Scientist: The target is a response regulatory domain-containing protein from Chloroflexota: MNLTFITNHKGEAEPLKANTMAKILFIDDDTHTLSLMEQIALILGHSAILCPTAKDAMRMALETLPDLIMLDIHMQELNGFDVVKHLRNDEITMKTPIIILSASEPDFETEKAISVGADGFLPKPLTIRDLETVVAKFNI

The starting binder is a nanobody, numbered sequentially along its chain: QVQLQESGGGLVQPGGSLRLSCAASGTTIENRNMGWYRQAPGKERELVASISIFDVTRYAESVEGRFTISRDNVKNTLYLQMNSLKPEDTAMYYCRDYNSDSWGQGTQVTVSS

The two are predicted to dock like this:
């Protein structure tokens, strides 16, 4: 556990949140993309769980209990909107942060996923800075 | 309860500019996924621009380079700066908060021929 300190507005040292390994579920039907995202997670000291099919997303989320789900909105078998709906309907997964990975242009699938409970979106490809930002934003 | 109120619409000549505002209450907009939509008479509502909780912005191809979405966290207000307006931009414009699925009442933009 590595601790870094900052000074608050009263001049007191307080620790930044301890760096911990997060468990991140990546859902994308492109295995090359999954491999890249796994490497990004490993560089940042996190573990990756790779889900190459939308149909397995719910089972893997329940089995692994990830701290963060990153989800490609456009998959062949099931769209990401339905995955988000299912995750939000289950007591165990309903509060897990879900970030949509999408193309740069706006699309109805991303906005639908946000409206049913996804927490945000980022463009593909995922970068190291992007994952750092997500982890920090959700205090993971 | 999230409430959104648009303003700033009006009548403008082709080539002109308008800035739409969407004042939010019941939430802070800093950590929200938000967007601007428009609906012309007889047409389906379309997404014009969006901004994520990470400040990633996206634009429909028909408005890219002319429109800019932004937010002012101090005023708790979302903006759409519209430049080089064309008659086909004539529509009712709506602000949306994606996270609560809340919509504003809309503000009319009319670009005269």
């Amino acid at each position: 556990m590595n601790l870094t300190f900052i000074t608050n507005h009263k001049g007191e040292a307080e620790p930044l949140k301890a760096n911990t390994m997060a468990k991140i579920l990546f859902i994308d039907d492109d295995t090359h993309t999954l491999s890249l995202m796994e490497q990004i997670a490993l560089i940042l000291g996190h573990s990756a769980i790779l889900c190459p099919t939308a149909k397995d997303a719910m089972r893997m989320a329940l089995e692994t209990l990830p701290d963060l789900i990153m989800l490609d909105i456009h998959m062949q078998e099931l769209n990401g909107f339905d995955v988000v709906k299912h995750l939000r309907n289950d007591e165990i997964t309903m509060k897990t942060p879900i970030i949509i990975l999408s193309a740069s242009e706006p699309d109805f699938e991303t906005e639908k996923a946000i409206s049913v409970g996804a927490d945000g979106f980022l463009p593909k490809p995922l970068t190291i800075r992007d994952l750092e930002t997500v982890v920090a934003k959700f205090n993971i | 309860q999230v409430q959104l109120q648009e303003s700033g619409g009006g009548l403008v000549q082709p080539g002109g500019s308008l800035r739409l505002s969407c004042a939010a209450s019941g939430t802070t907009i800093e950590n929200r996924n938000m967007g601007w939509y428009r609906q012309a008479p007889g047409k389906e509502r379309e997404l014009v621009a969006s901004i994520s909780i990470f400040d990633v912005t996206r634009y429909a191809e028909s408005v890219e380079g002319r429109f800019t979405i932004s937010r002012d966290n101090v005023k708790n207000t979302l903006y759409l700066q519209m430049n080089s307006l064309k008659p086909e931009d004539t529509a009712m414009y709506y602000c949306r908060d994606y996270n609560s699925d809340s919509w504003g009442q809309g503000t009319q933009v009319t670009v005269s021929s």

Colleague: All the structures and binding outcomes we discuss are computed, not measured.

Scientist: True or false: Y to R at binder position 98 strengthens predicted binding.

Colleague: False; predicted binding gets far weaker. Y98, in CDR3, rests against the target's E111 and I114, whereas the arginine variant cannot be placed reliably on the target. A positive charge might seem to suit E111, but it may be unwelcome beside the nonpolar I114.

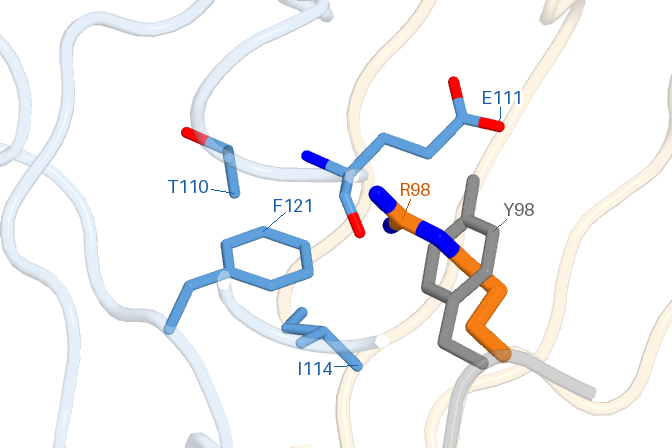
Y to R at position 98 near target E111 and I114, with the old side chain gray, the new one orange and target residues blue. The close-ups each come from a single predicted structure, whose polar contacts are dashed; the discussion ignores those that don't recur across predictions.

Scientist: With Y to F at position 98 instead, would the binder be expected to lose grip?

Colleague: No, its predicted grip tightens, making this the best design so far. Phenylalanine keeps the contacts with target E111 and I114 and lacks only the hydroxyl, so the site seems to prefer a nonpolar group. The gain comes although binder R58 loses a salt bridge to target D107 and a hydrogen bond to the E105 backbone.

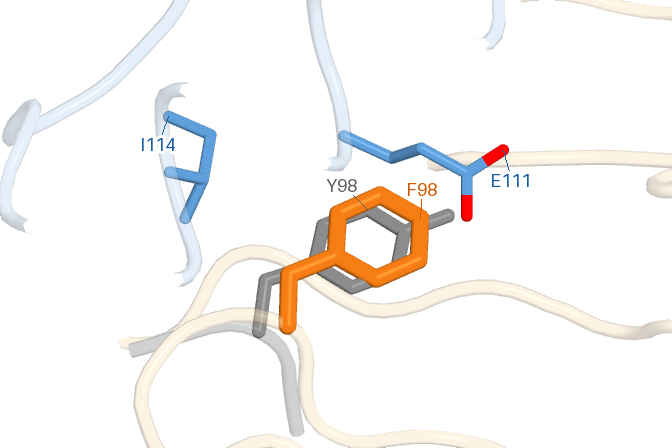
Y to F at position 98, with target E111 and I114.

Scientist: True or false: R to F at position 58 would boost the computed affinity.

Colleague: False; computed affinity goes down, so R58 stays. This CDR2 arginine hydrogen-bonds to the target backbone at A103 and S104. Phenylalanine still lies against target S104, E105, P106, F121 and P123, but cannot form those bonds. A rigid, nonpolar ring may be a poor neighbor for this largely polar loop.

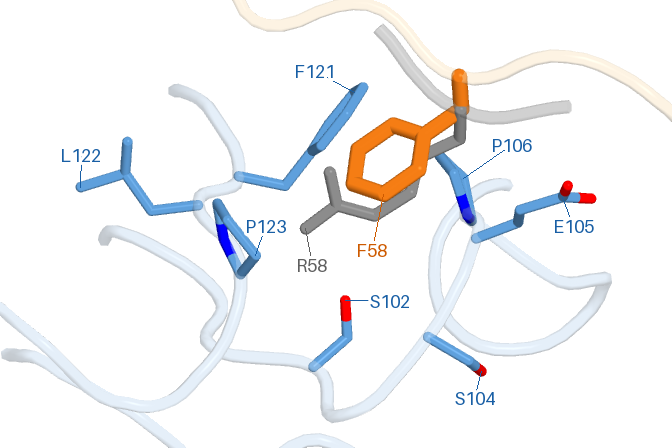
R to F at position 58, with target S104, E105, P106 and F121.

Scientist: Give a verdict on N to Y at position 33: is predicted binding tighter, looser or the same?

Colleague: Much looser in the prediction. N33, in CDR1, touches target I114 and F121 and hydrogen-bonds to the D119 backbone. With tyrosine, no dependable bound arrangement emerges. The ring is probably too large for a spot where a short amide reaches the backbone.

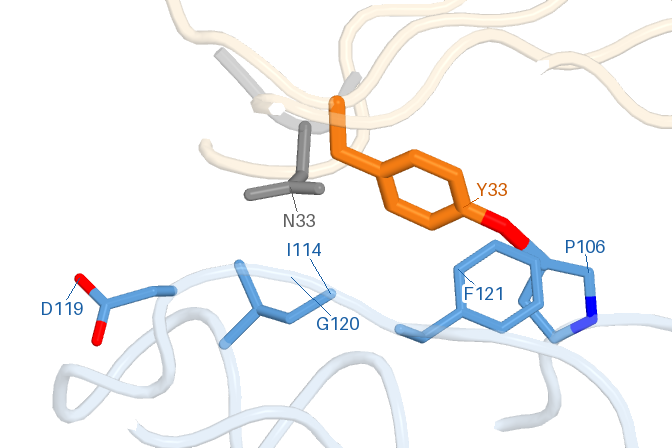
N to Y at position 33, with target I114, D119 and F121.

Scientist: True or false: N to R at position 33, together with N to D at position 99, would cost some predicted binding.

Colleague: True, a great deal is predicted to be lost. Before, N33 bonds to the target's D119 backbone, while N99 in CDR3 only grazes target I114, S115 and A118. Afterward, the binder's placement is uncertain. The tyrosine result makes me suspect crowding at position 33, but neither replacement here is tested alone.

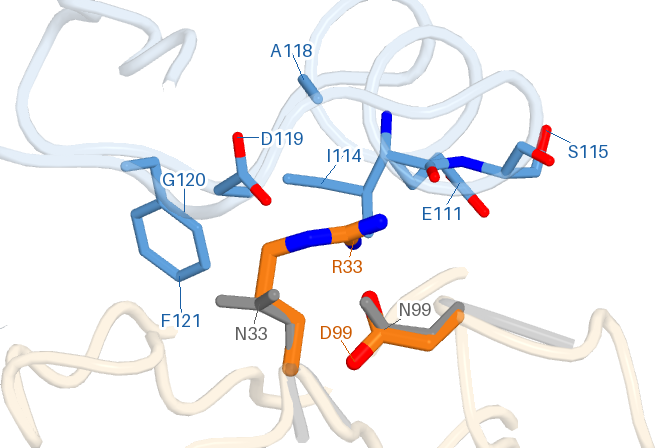
N to R at position 33 and N to D at position 99, overlaid on the earlier design's pose, with target I114, S115 and D119.

Scientist: Would you keep or drop the variant with F to L at position 98?

Colleague: Either way; predicted binding hardly shifts, and F98 stays. Leucine covers the same target residues, E111 and I114, and binder L47 gains a contact with E111. That suggests nonpolar character matters more here than an aromatic ring.

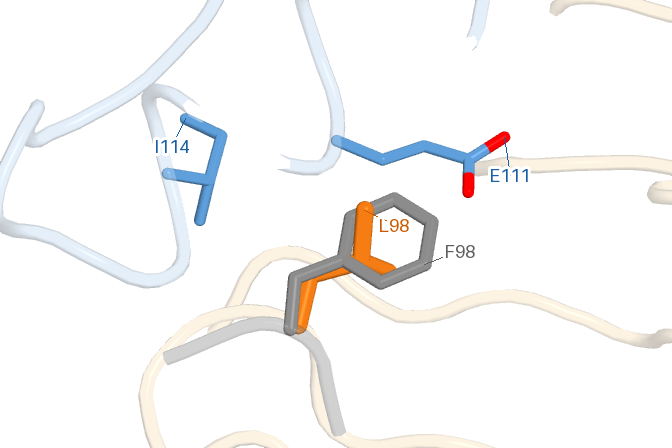
F to L at position 98, with target E111 and I114.

Scientist: True or false: F to L at position 54 strengthens the modelled binding.

Colleague: False; modelled binding becomes much weaker. F54, in CDR2, sits in a mostly hydrophobic pocket formed by target I99, F121, L122, T133, V134, K137 and F138. Leucine reaches only L122 and K137, and the binder's neighboring I53 loses touch with target G120 and F138. Leucine is hydrophobic too, but apparently cannot fill this space.

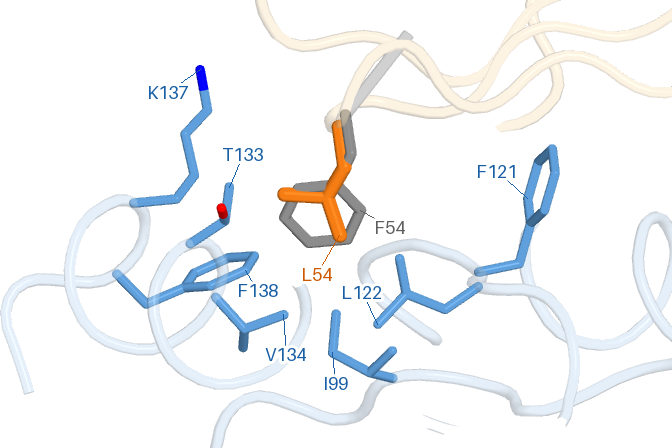
F to L at position 54, with target I99, L122, V134, K137 and F138.

Scientist: With R to K at both positions 58 and 96, would the binder be expected to lose grip?

Colleague: No, its grip is predicted to tighten, and both lysines enter the best design so far. K58 keeps the hydrogen bond to the target's A103 backbone and trades the one at S104 for one to S102. In CDR3, K96 retains arginine's salt bridge with target E111 and also lies against that residue, while binder Y37 shifts from E111 to target F108. Slimmer side chains may fit better, but neither replacement can take the credit alone.

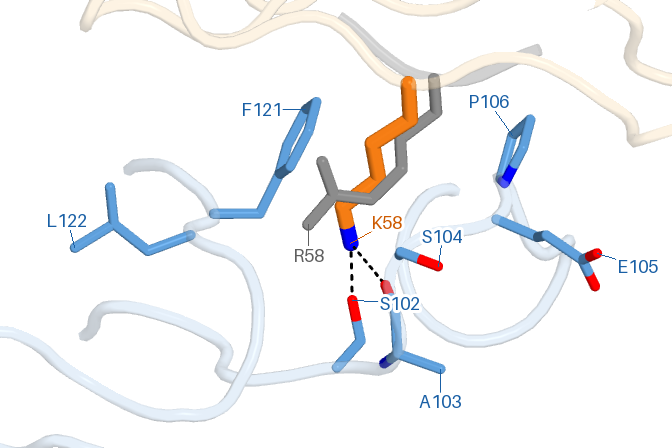
R to K at position 58, with target S102, A103, S104 and P106.

Scientist: True or false: K to I at position 96 would raise the predicted affinity.

Colleague: True, predicted affinity rises sharply, and I96 is carried forward. Isoleucine gives up the salt bridge with target E111 but still presses against that residue. Elsewhere, binder R45, S50 and V56 gain contacts with target F108, F121 and L122, respectively. Burying a charge means stripping away its water, and a salt bridge does not always repay that cost. A compact nonpolar residue may let the surfaces settle closer.

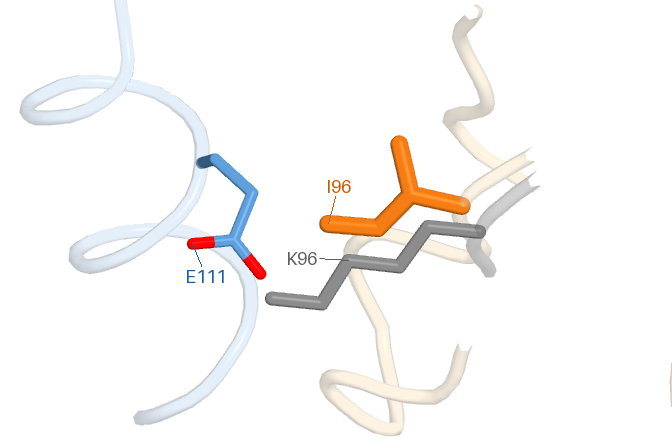
K to I at position 96, with target E111.

Scientist: What is the computed verdict on F to Y at position 54: tighter, looser or the same?

Colleague: Far looser, as computed. Tyrosine keeps most of the pocket contacts but loses target F138. Binder S50, I53 and V56 also come away from target F121, F138 and L122, respectively. The pocket probably cannot accommodate the hydroxyl without displacing the surrounding loop.

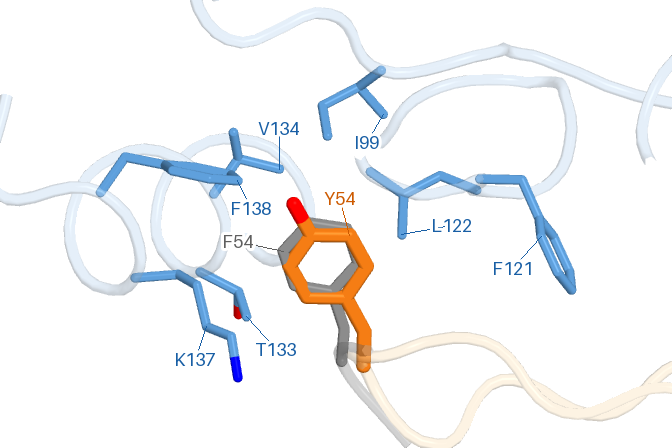
F to Y at position 54, with target I99, L122, V134 and F138.

Scientist: True or false: S to Q at position 50 would cost the binder some predicted binding.

Colleague: True, predicted binding falls, so serine stays. S50, in CDR2, touches target F121. Glutamine keeps that contact, adds target P106 and hydrogen-bonds to the D107 backbone, and binder K58 gains polar links to target E105 and D107. However, K58 loses target P123, and binder F98 loses both its contact with F121 and its backbone hydrogen bond with target S115. The longer side chain seems to gain locally at the expense of the wider fit.

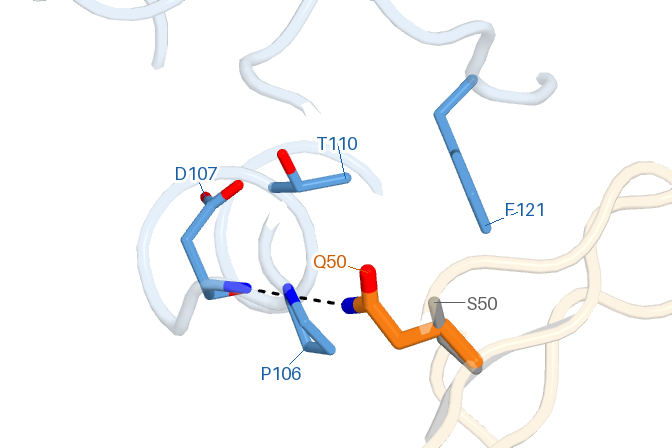
S to Q at position 50, with target P106, D107 and F121.

Scientist: Would you keep Y to F at position 59, or drop it?

Colleague: Either would do; expected binding is about level, and Y59 remains. Both rings only brush target S104, E105 and P106, so the hydroxyl of this CDR2 residue appears to contribute little.

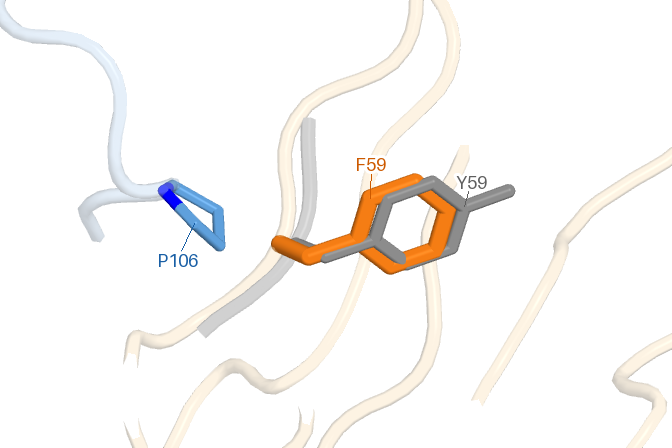
Y to F at position 59, with target P106.

Scientist: True or false: I to L at position 53 strengthens predicted binding.

Colleague: False; predicted binding is essentially unchanged, so I53 stays. Isoleucine leans on target G120 and F138, while leucine meets target K137 instead. One modest patch of contact may simply substitute for another.

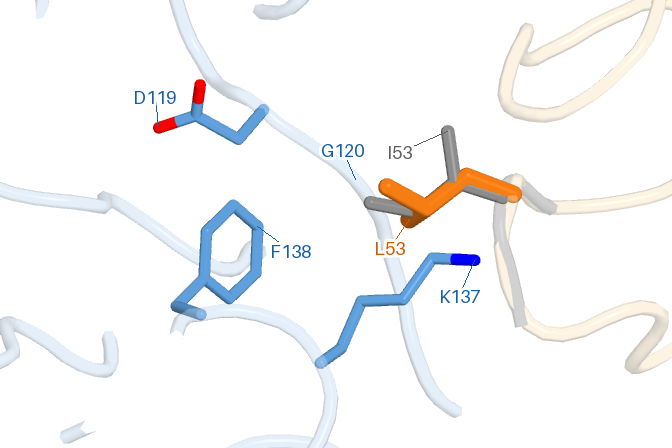
I to L at position 53, with target G120, K137 and F138.

Scientist: Would a variant with Y to S at position 59 be expected to lose grip?

Colleague: No, its modelled grip stays about the same, and the replacement is not carried forward. Serine, like tyrosine, only skims the target loop from S104 to P106. Binder A60 gains a contact with P106, while binder E61 loses a backbone hydrogen bond to target E105. Even the ring seems dispensable at this edge of the interface.

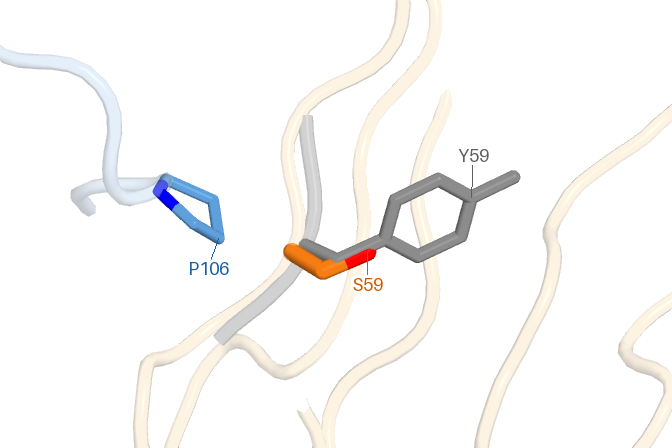
Y to S at position 59, with target P106.

Scientist: True or false: K to A at position 58 would boost the computed affinity.

Colleague: False; computed affinity stays roughly level, and K58 is retained. Lysine hydrogen-bonds to target S102 and the A103 backbone and lies along S104, E105, P106, F121 and P123. Alanine keeps only P106, which binder S50 now touches too. The contacts do not explain why losing so much matters so little.

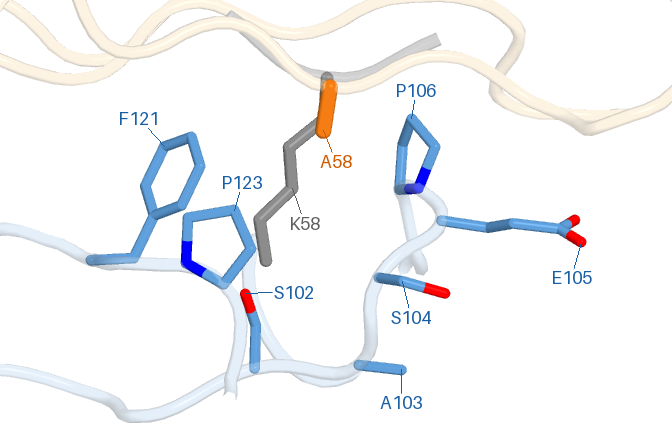
K to A at position 58, with target S102, A103, P106 and F121.

Scientist: Give a verdict on F to Y at position 54 combined with I to M at position 96: is predicted binding tighter, looser or the same?

Colleague: Predicted to be far looser. In the best design so far, F54 fills the target pocket around L122 and F138, and I96 meets target E111. The variant has no trustworthy placement. Tyrosine at position 54 is very damaging alone and could account for this, so we learn little about methionine.

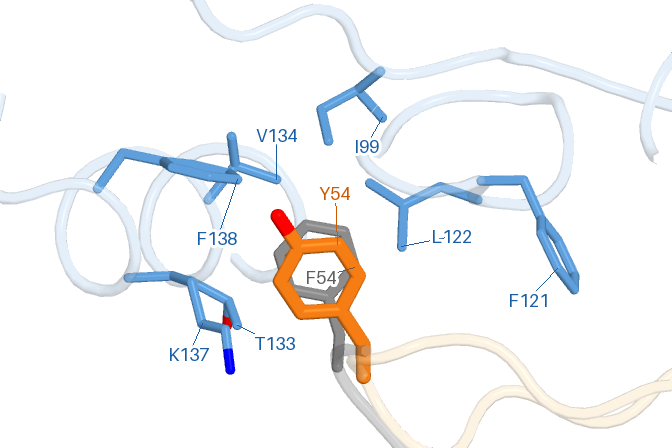
F to Y at position 54, with target I99, L122, K137 and F138.

Scientist: True or false: F to W at position 54 would cost some predicted binding.

Colleague: True, and the predicted loss is large. Tryptophan touches the same target residues as phenylalanine: I99, L122, T133, V134, K137 and F138. Binder V56 loses its contact with L122, which hardly explains so steep a fall. The larger ring may reach the pocket walls without fitting comfortably between them.

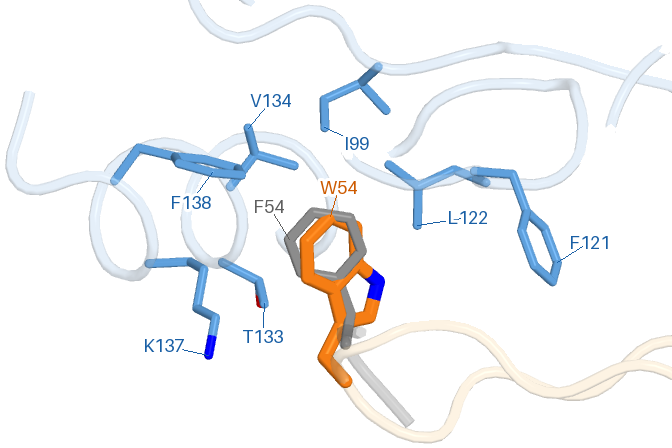
F to W at position 54, with target I99, L122, V134 and F138.

Scientist: Which design comes out best overall?

Colleague: The one with R to K at position 58, R to I at position 96 by way of lysine, and Y to F at position 98. It is predicted to bind far better than the starting nanobody, and its interface is modelled with confidence.

Its sequence is: QVQLQESGGGLVQPGGSLRLSCAASGTTIENRNMGWYRQAPGKERELVASISIFDVTKYAESVEGRFTISRDNVKNTLYLQMNSLKPEDTAMYYCIDFNSDSWGQGTQVTVSS

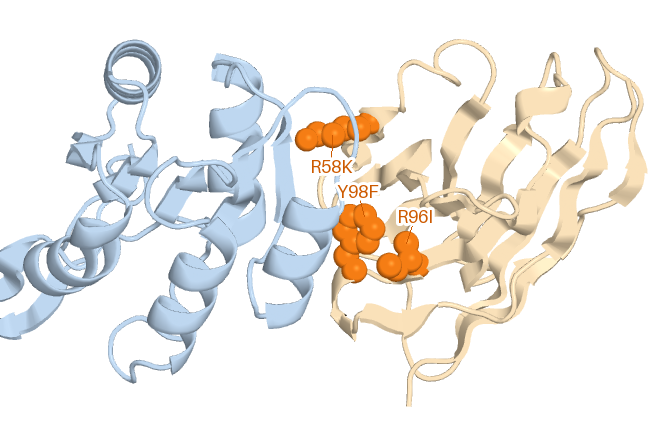
The final complex, with the target pale blue, the binder pale orange and the side chains that differ from the start as orange spheres.

Scientist: So what does this target want from a binder?

Colleague: The predictions favor closely fitted nonpolar contact in two places. One is the target pocket around I99, L122, V134 and F138, which calls for phenylalanine at binder position 54; leucine, tyrosine and tryptophan all fare far worse. The other is the target helix carrying E111 and I114. There, isoleucine at binder position 96 beats a salt-bridging lysine, and position 98 does best with phenylalanine or leucine, less well with tyrosine and very poorly with arginine.

The predictions also favor small polar residues near target F121: asparagine at binder position 33, where it bonds to the target backbone, and serine at position 50. Binder positions 53 and 59 tolerate the replacements tried, and position 58 accepts lysine or alanine despite their very different contacts. What the predictions advise against is a bulky residue at 33, glutamine at 50, phenylalanine at 58, a positive charge at 96 or 98, and altering the size or polarity of the ring at 54.